Designing an antibody against a DUF6881 domain-containing protein

An aspartate on a loop of the target, a bacterial DUF6881 domain-containing protein, sits where both chains of an antibody Fv reach it. Around it lie aromatic rings and other charged side chains. All structures and binding outcomes here are computational estimates, and none has been measured.

Target sequence: MSQARSYLRVEWVHDFATEPVMLYSELDDEMWELRKVEVFRNGTAGCADQNGRTGDTKLSKEPLPSIEEIGADPQFKPVEIGADEFEKIWTQYAS

Starting antibody: VH: QVQLKESGPGLVAPSQSLSITCTVSGFHLMLSPISWIRQPPGKGLEWLGVIWSGGSTFYNSAFLSRLSISKDNSKSQVFLKMNSLQTDDTAIYYCVRLTEGGKMVWGAGTTVTVSS VL: DVLMTQTPLSLPVSLGDQASISCRSSQSLLNSQGNNLLEWYLQKPGQSPQLLIYKASNRASGVPDRFSGSGSGTDFTLKINRVEAEDLGLYYCFQSVSLPMTFGGGTKLEIK

Computed backbone of the complex, before any changes:
Amino acid sequence: MSQARSYLRVEWVHDFATEPVMLYSELDDEMWELRKVEVFRNGTAGCADQNGRTGDTKLSKEPLPSIEEIGADPQFKPVEIGADEFEKIWTQYAS
Amino acid sequence: QVQLKESGPGLVAPSQSLSITCTVSGFHLMLSPISWIRQPPGKGLEWLGVIWSGGSTFYNSAFLSRLSISKDNSKSQVFLKMNSLQTDDTAIYYCVRLTEGGKMVWGAGTTVTVSS
Amino acid sequence: DVLMTQTPLSLPVSLGDQASISCRSSQSLLNSQGNNLLEWYLQKPGQSPQLLIYKASNRASGVPDRFSGSGSGTDFTLKINRVEAEDLGLYYCFQSVSLPMTFGGGTKLEIK
């Protein structure tokens, strides 16, 4: 089951207090989330993996859309990132 | 293109429950908050509640004990349930997509009549 | 809850007139980013509401420039320069800065 992993950072441009402004995903080769960090406007964050979660953050129950599909909506600014950037964010918020 | 389409029972007897399904296309529910709004005949617009992208909800306190909003992202469906209907719950019910700036994209609406 | 008060409730006009609709909120509609989260919607007979103005003063795509929004904080105005027949209907202001989100009571723009 272990496959090549990819990492995604999505900036979400909106005015809501209750939606994340930055989303980080660790993805398997079928675009299923393995780990997730949601960062909110006030600087708080929620985290999720297969073992548990903080806040209301949950792993997706479906594969994520492609980076092209996500970026087609101008509210979202997706960027593929490296494992190091994801791990830094994960360590910052999931400990 | 973004579309929202409500499907409901049309006619419901008093004291029964209302269930409306909003089917969406042209966007991903996992990335979009959805609100429900209704309009009684000849009256103004009433905001019922919201389901956020992650699935958490907030309900207008006037309806809190009677409302439930849920969704199934894989089916592109959002559900409104309202219990204990009375005749003054007769209205057009809308689902709407919330976007940046508080902008709303409205469904066509579905009319629900509560009558014996 | 944020109370949204629209005036007038009914606004009879002749075609070509200027129309002005007021919306006042019980609390400031400025968010932490300095934007007024105030929209104006038009509901034509038999139709869903359609967005005219967002963030108090920005016209939505496809909205004619005879529509303009102004105001900040708690006092907002929608103006229609030279009313046309297609402008007739119910106008609502709406705030999304606080939960529950709330509408004004509506203003019916109708022929005198």

Numbering is sequential along each chain. The aspartate is target D15, which initially meets heavy-chain G101 and light-chain N31, L37 and K55. The heavy chain also covers target W12, F16 and F76.

Does the heavy-chain S53→Y + light-chain K55→L variant hold the target more tightly than the starting antibody?

Prediction: Seemingly not; its grip loosens. In CDR-H2, serine touches target W12 and hydrogen-bonds to target E19. Tyrosine keeps W12 and reaches target L23 and F76, but gives up the bonding to E19. In CDR-L2, leucine loses lysine's salt bridge to target D15, and the antibody shifts. The new packing probably fails to repay the lost polar contacts, though neither substitution can be blamed alone.

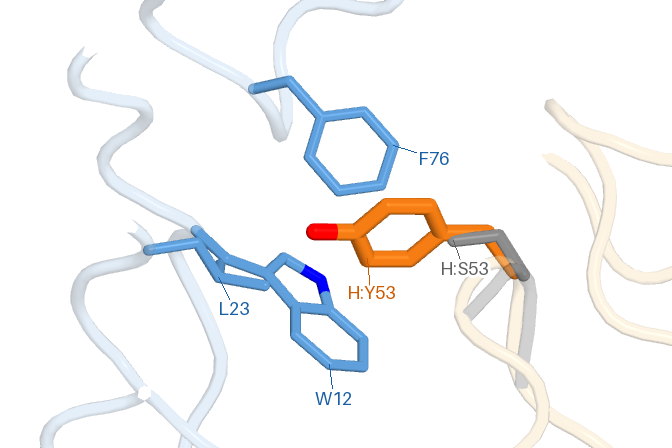
Heavy-chain S53→Y near target W12, L23 and F76, with the old binder laid onto the new pose, the old side chain gray, the new one orange and target residues blue. Dashes in these pictures mark polar contacts in a single prediction; a bond that most other predictions lack is treated as absent in the text.

Rank heavy-chain L31→R against the running best: which binds more strongly?

Prediction: The running best, still the starting antibody. This CDR-H1 leucine rests against target F76. Arginine keeps that contact and adds target W12, while heavy-chain E100 loses its hold on target Q75. A charged group may be poorly accommodated among these rings.

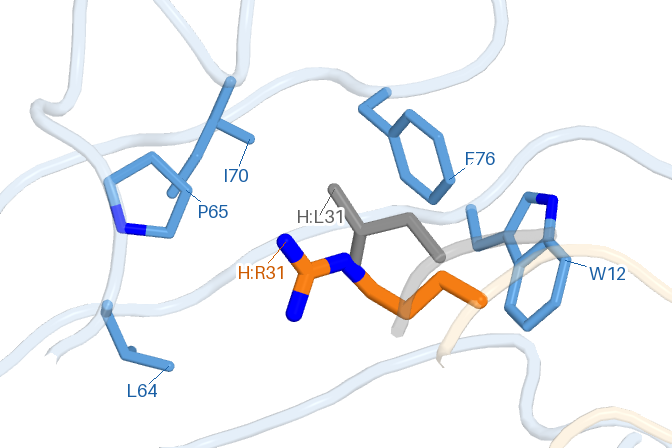
Heavy-chain L31→R among target W12, L64, P65, I70 and F76.

True or false: heavy-chain E100→Q would boost affinity.

Prediction: False; affinity stays level. In CDR-H3, glutamate lies against target Q75 and makes a backbone hydrogen bond with it, whereas glutamine touches target H14 instead. Removing the negative charge is apparently not enough to help.

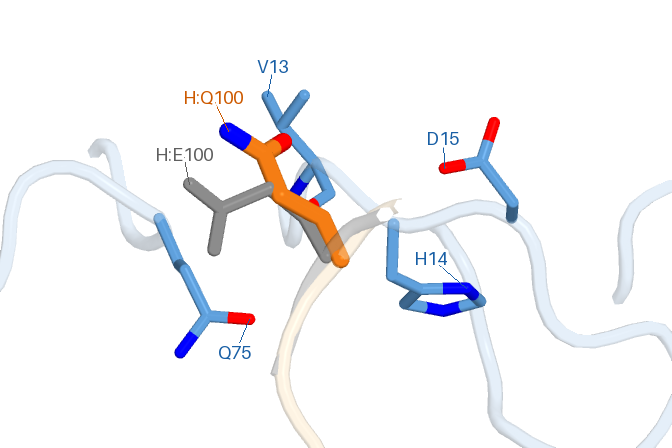
Heavy-chain E100→Q beside target V13, H14, D15 and Q75.

Any binding penalty from heavy-chain E100→S?

Prediction: None; it's a bonus. Serine keeps the backbone bond to target Q75, touches target H14 and adds a hydrogen bond to target D15. Since glutamine also reaches H14 without benefit, the short hydroxyl side chain's fit with D15 is the likelier explanation. This variant becomes the running best.

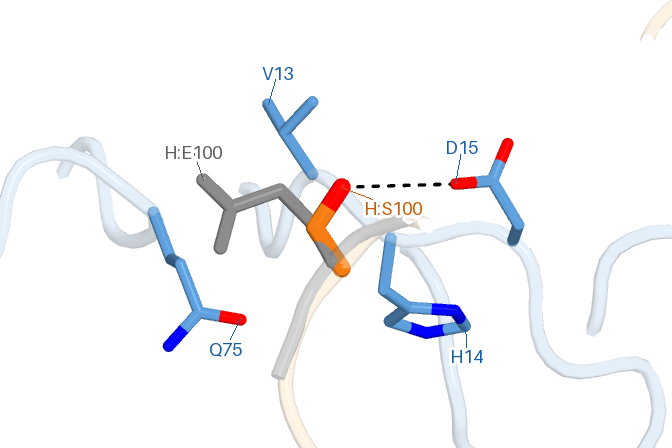
Heavy-chain E100→S beside target V13, H14, D15 and Q75.

What is the expected binding outcome of heavy-chain S53→R?

Prediction: Probably unchanged binding. Arginine retains the contact with target W12 and the backbone bond to target E19, trading serine's side-chain bond for packing against target L23. Gains and losses seem to cancel, so the position can tolerate a long side chain. Serine stays.

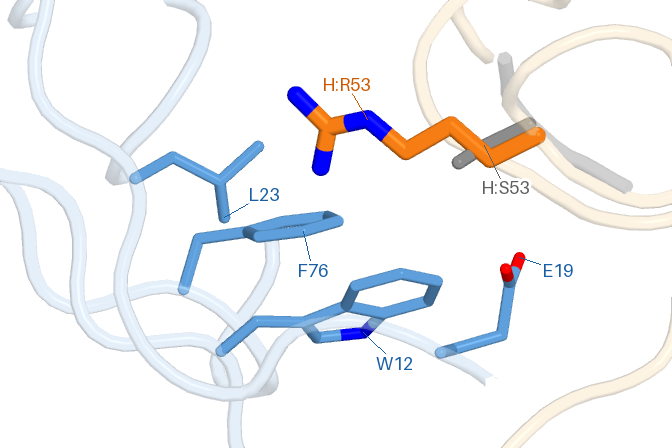
Heavy-chain S53→R with target W12, E19, L23 and F76.

Does the heavy-chain G101→S variant hold the target more tightly?

Prediction: Seemingly not; its grip loosens greatly. This CDR-H3 glycine bonds to target D15 through its backbone. Serine only grazes D15, and neighbouring heavy-chain S100 loses its own bond to that aspartate. Glycine's small size or backbone freedom may let the loop settle there.

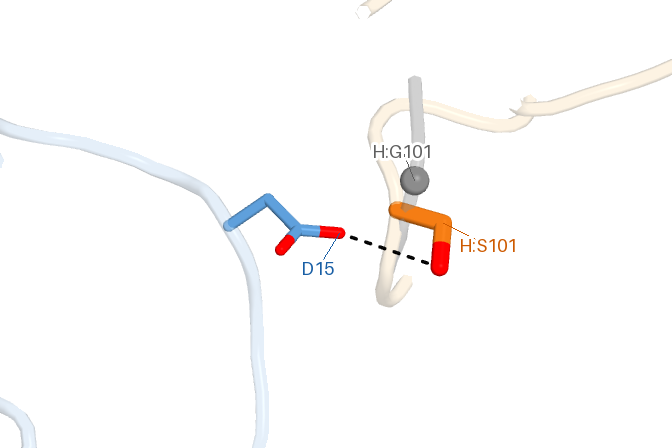
Heavy-chain G101→S next to target D15.

Rank heavy-chain L98→F against the running best: which binds more strongly?

Prediction: The running best, by a wide margin. Leucine in CDR-H3 sits against target F16. With phenylalanine, the antibody cannot be placed reliably on the target. The larger, rigid ring may not fit, but there are no dependable contacts to confirm this.

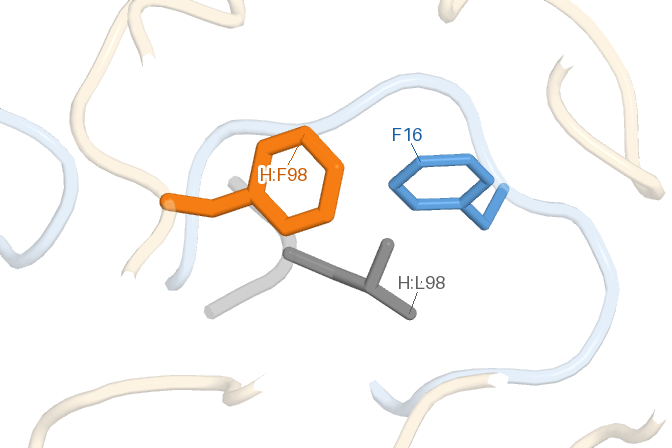
Heavy-chain L98→F with target F16.

True or false: heavy-chain S100→R + light-chain Q33→P would boost affinity.

Prediction: False; affinity falls sharply. Serine engages target H14, D15 and Q75, while the CDR-L1 glutamine hydrogen-bonds to target R41. The variant's binding arrangement is too uncertain to read. Arginine could crowd its loop and proline could distort the other, but their effects cannot be separated.

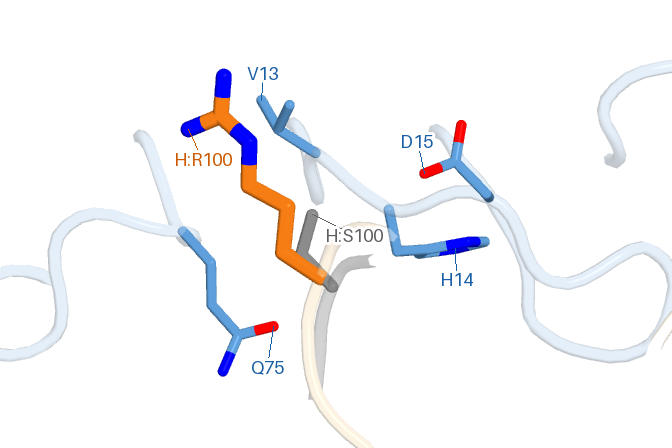
Heavy-chain S100→R with target V13, H14, D15 and Q75.

Does heavy-chain T99→I cost any binding?

Prediction: No; binding improves. Threonine and isoleucine both merely brush target F16 and Q75, so the contacts do not explain the gain. Replacing a hydroxyl with more hydrocarbon might help CDR-H3 hold its shape. The running best now carries heavy-chain I99 and S100.

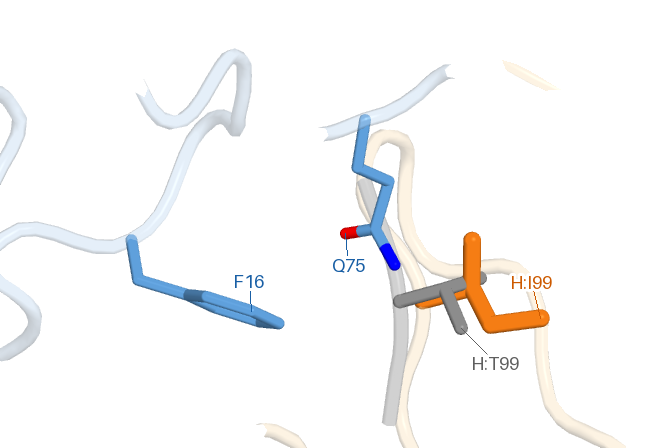
Heavy-chain T99→I near target F16 and Q75.

What is the expected binding outcome of light-chain Q33→E?

Prediction: Probably unchanged binding. In the running best, glutamine hydrogen-bonds to target D15 and R41. Glutamate forms a salt bridge with R41 but loses the bond to D15. Attraction to the arginine may be offset by placing an acid near the aspartate, and glutamine is kept.

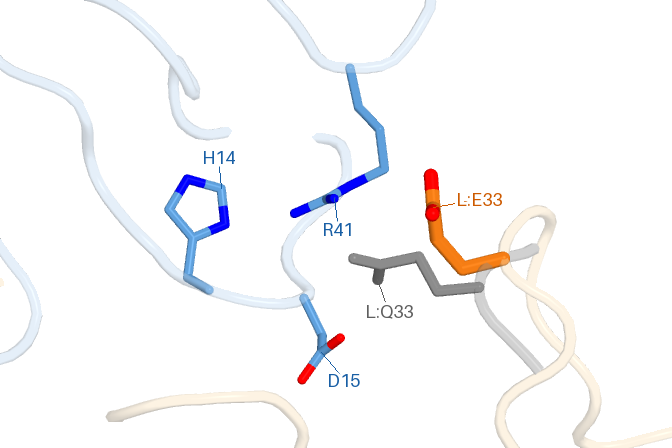
Light-chain Q33→E with target H14, D15 and R41.

Does the heavy-chain S100→I + light-chain Q33→G variant hold the target more tightly?

Prediction: Seemingly not; its grip is much looser. Isoleucine lies against target V13, H14 and Q75 but lacks serine's hydrogen bonding to target D15. Glycine gives up glutamine's links to target D15 and R41. Both substitutions take polar partners from the aspartate, a plausible shared cause.

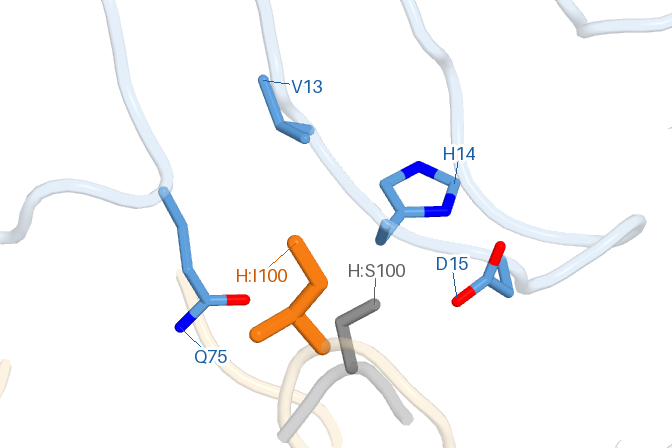
Heavy-chain S100→I beside target V13, H14, D15 and Q75.

Rank heavy-chain L31→N + light-chain N35→T against the running best: which binds more strongly?

Prediction: The running best, by far. Asparagine still meets target F76, though a polar amide probably suits that ring less than leucine does. In CDR-L1, threonine loses a glancing contact with target D15. These modest contact changes do not fully explain so large a drop, and either substitution could contribute.

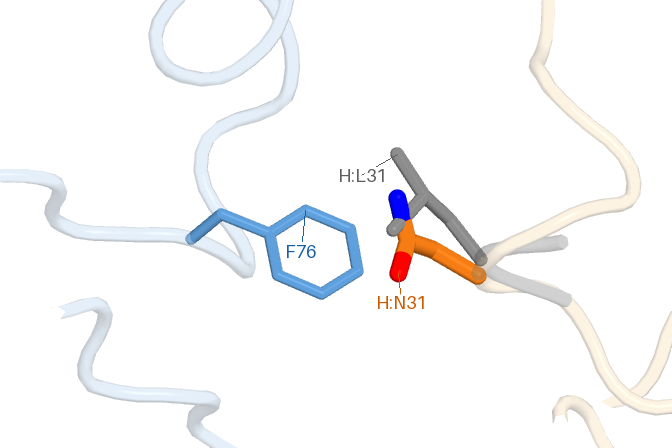
Heavy-chain L31→N against target F76.

True or false: heavy-chain H28→N + heavy-chain G101→Y would boost affinity.

Prediction: False; affinity drops steeply. In CDR-H1, asparagine exchanges histidine's packing against target P65 for a hydrogen bond to target E69. Tyrosine keeps the backbone bond to target D15 and presses against it, but the salt bridge from light-chain K55 disappears. As with serine here, a side chain in place of glycine seems to disturb another partner of D15, although the CDR-H1 substitution may share the blame.

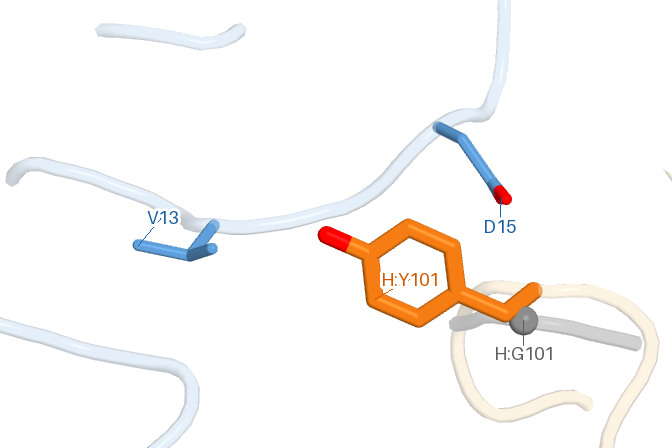
Heavy-chain G101→Y near target V13 and D15.

Is there a binding penalty from heavy-chain H28→F + heavy-chain S53→T?

Prediction: None; binding strengthens. Phenylalanine keeps histidine's contact with target P65 and extends to target E69. Threonine preserves serine's contact with target W12 and its hydrogen bonding to target E19, while also packing against E19. Adding contact without sacrificing polar bonds probably helps, though neither substitution is tested alone. Both join the running best.

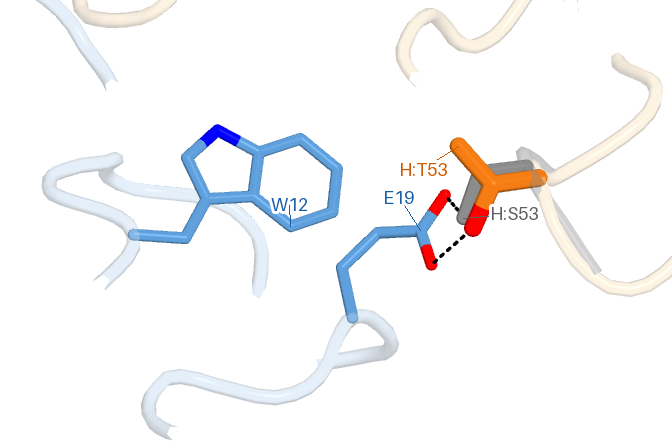
Heavy-chain S53→T with target W12 and E19.

What is the expected binding outcome of heavy-chain I34→V?

Prediction: Probably unchanged binding. Neither side chain at this CDR-H1 position makes lasting contact with the target, so a small trim plausibly matters little. Isoleucine stays.

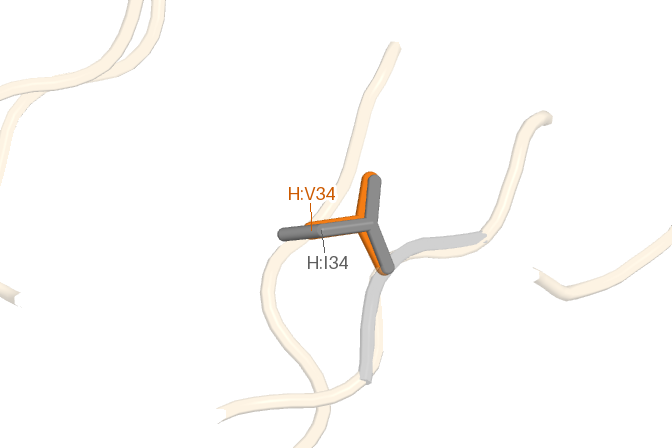
Heavy-chain I34→V, with no target residue close enough to draw.

The best design overall carries heavy-chain H28→F + S53→T + T99→I + E100→S, with the light chain unchanged. It is predicted to bind far better than the start, through a confidently modelled interface.

Final antibody: VH: QVQLKESGPGLVAPSQSLSITCTVSGFFLMLSPISWIRQPPGKGLEWLGVIWTGGSTFYNSAFLSRLSISKDNSKSQVFLKMNSLQTDDTAIYYCVRLISGGKMVWGAGTTVTVSS VL: DVLMTQTPLSLPVSLGDQASISCRSSQSLLNSQGNNLLEWYLQKPGQSPQLLIYKASNRASGVPDRFSGSGSGTDFTLKINRVEAEDLGLYYCFQSVSLPMTFGGGTKLEIK

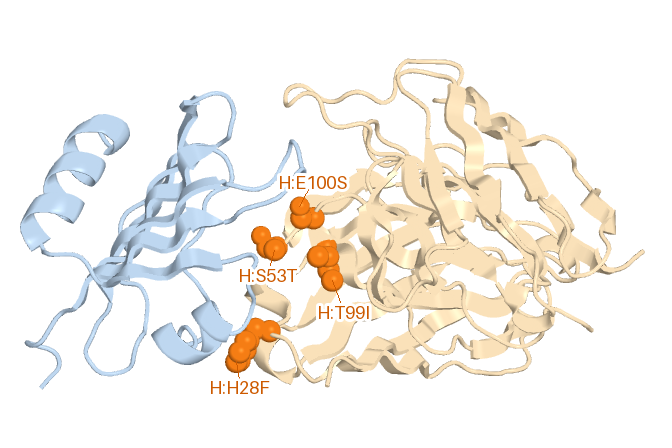
The final complex, with the target pale blue, the binder pale orange and side chains that differ from the start as orange spheres.

What does this target want from a binder? The predictions favor surrounding target D15 with polar partners: a small hydroxyl side chain at heavy-chain 100, the glycine backbone at heavy-chain 101, and light-chain N35 and K55. At light-chain 33, either glutamine or glutamate serves target R41.

They also favor hydrophobic packing nearby, with leucines at heavy-chain 31 and 98 against target F76 and F16, and isoleucine at heavy-chain 99. Heavy-chain F28 against target P65 and heavy-chain T53 bonded to target E19 are favored as a pair. Heavy-chain P33 and W52 cover target F16, and heavy-chain R97 pairs with target D73, though no variant tests them.

The predictions disfavor arginine at heavy-chain 31, phenylalanine at heavy-chain 98 and replacing glycine at heavy-chain 101, along with combinations that strip polar partners from target D15, even when they add packing.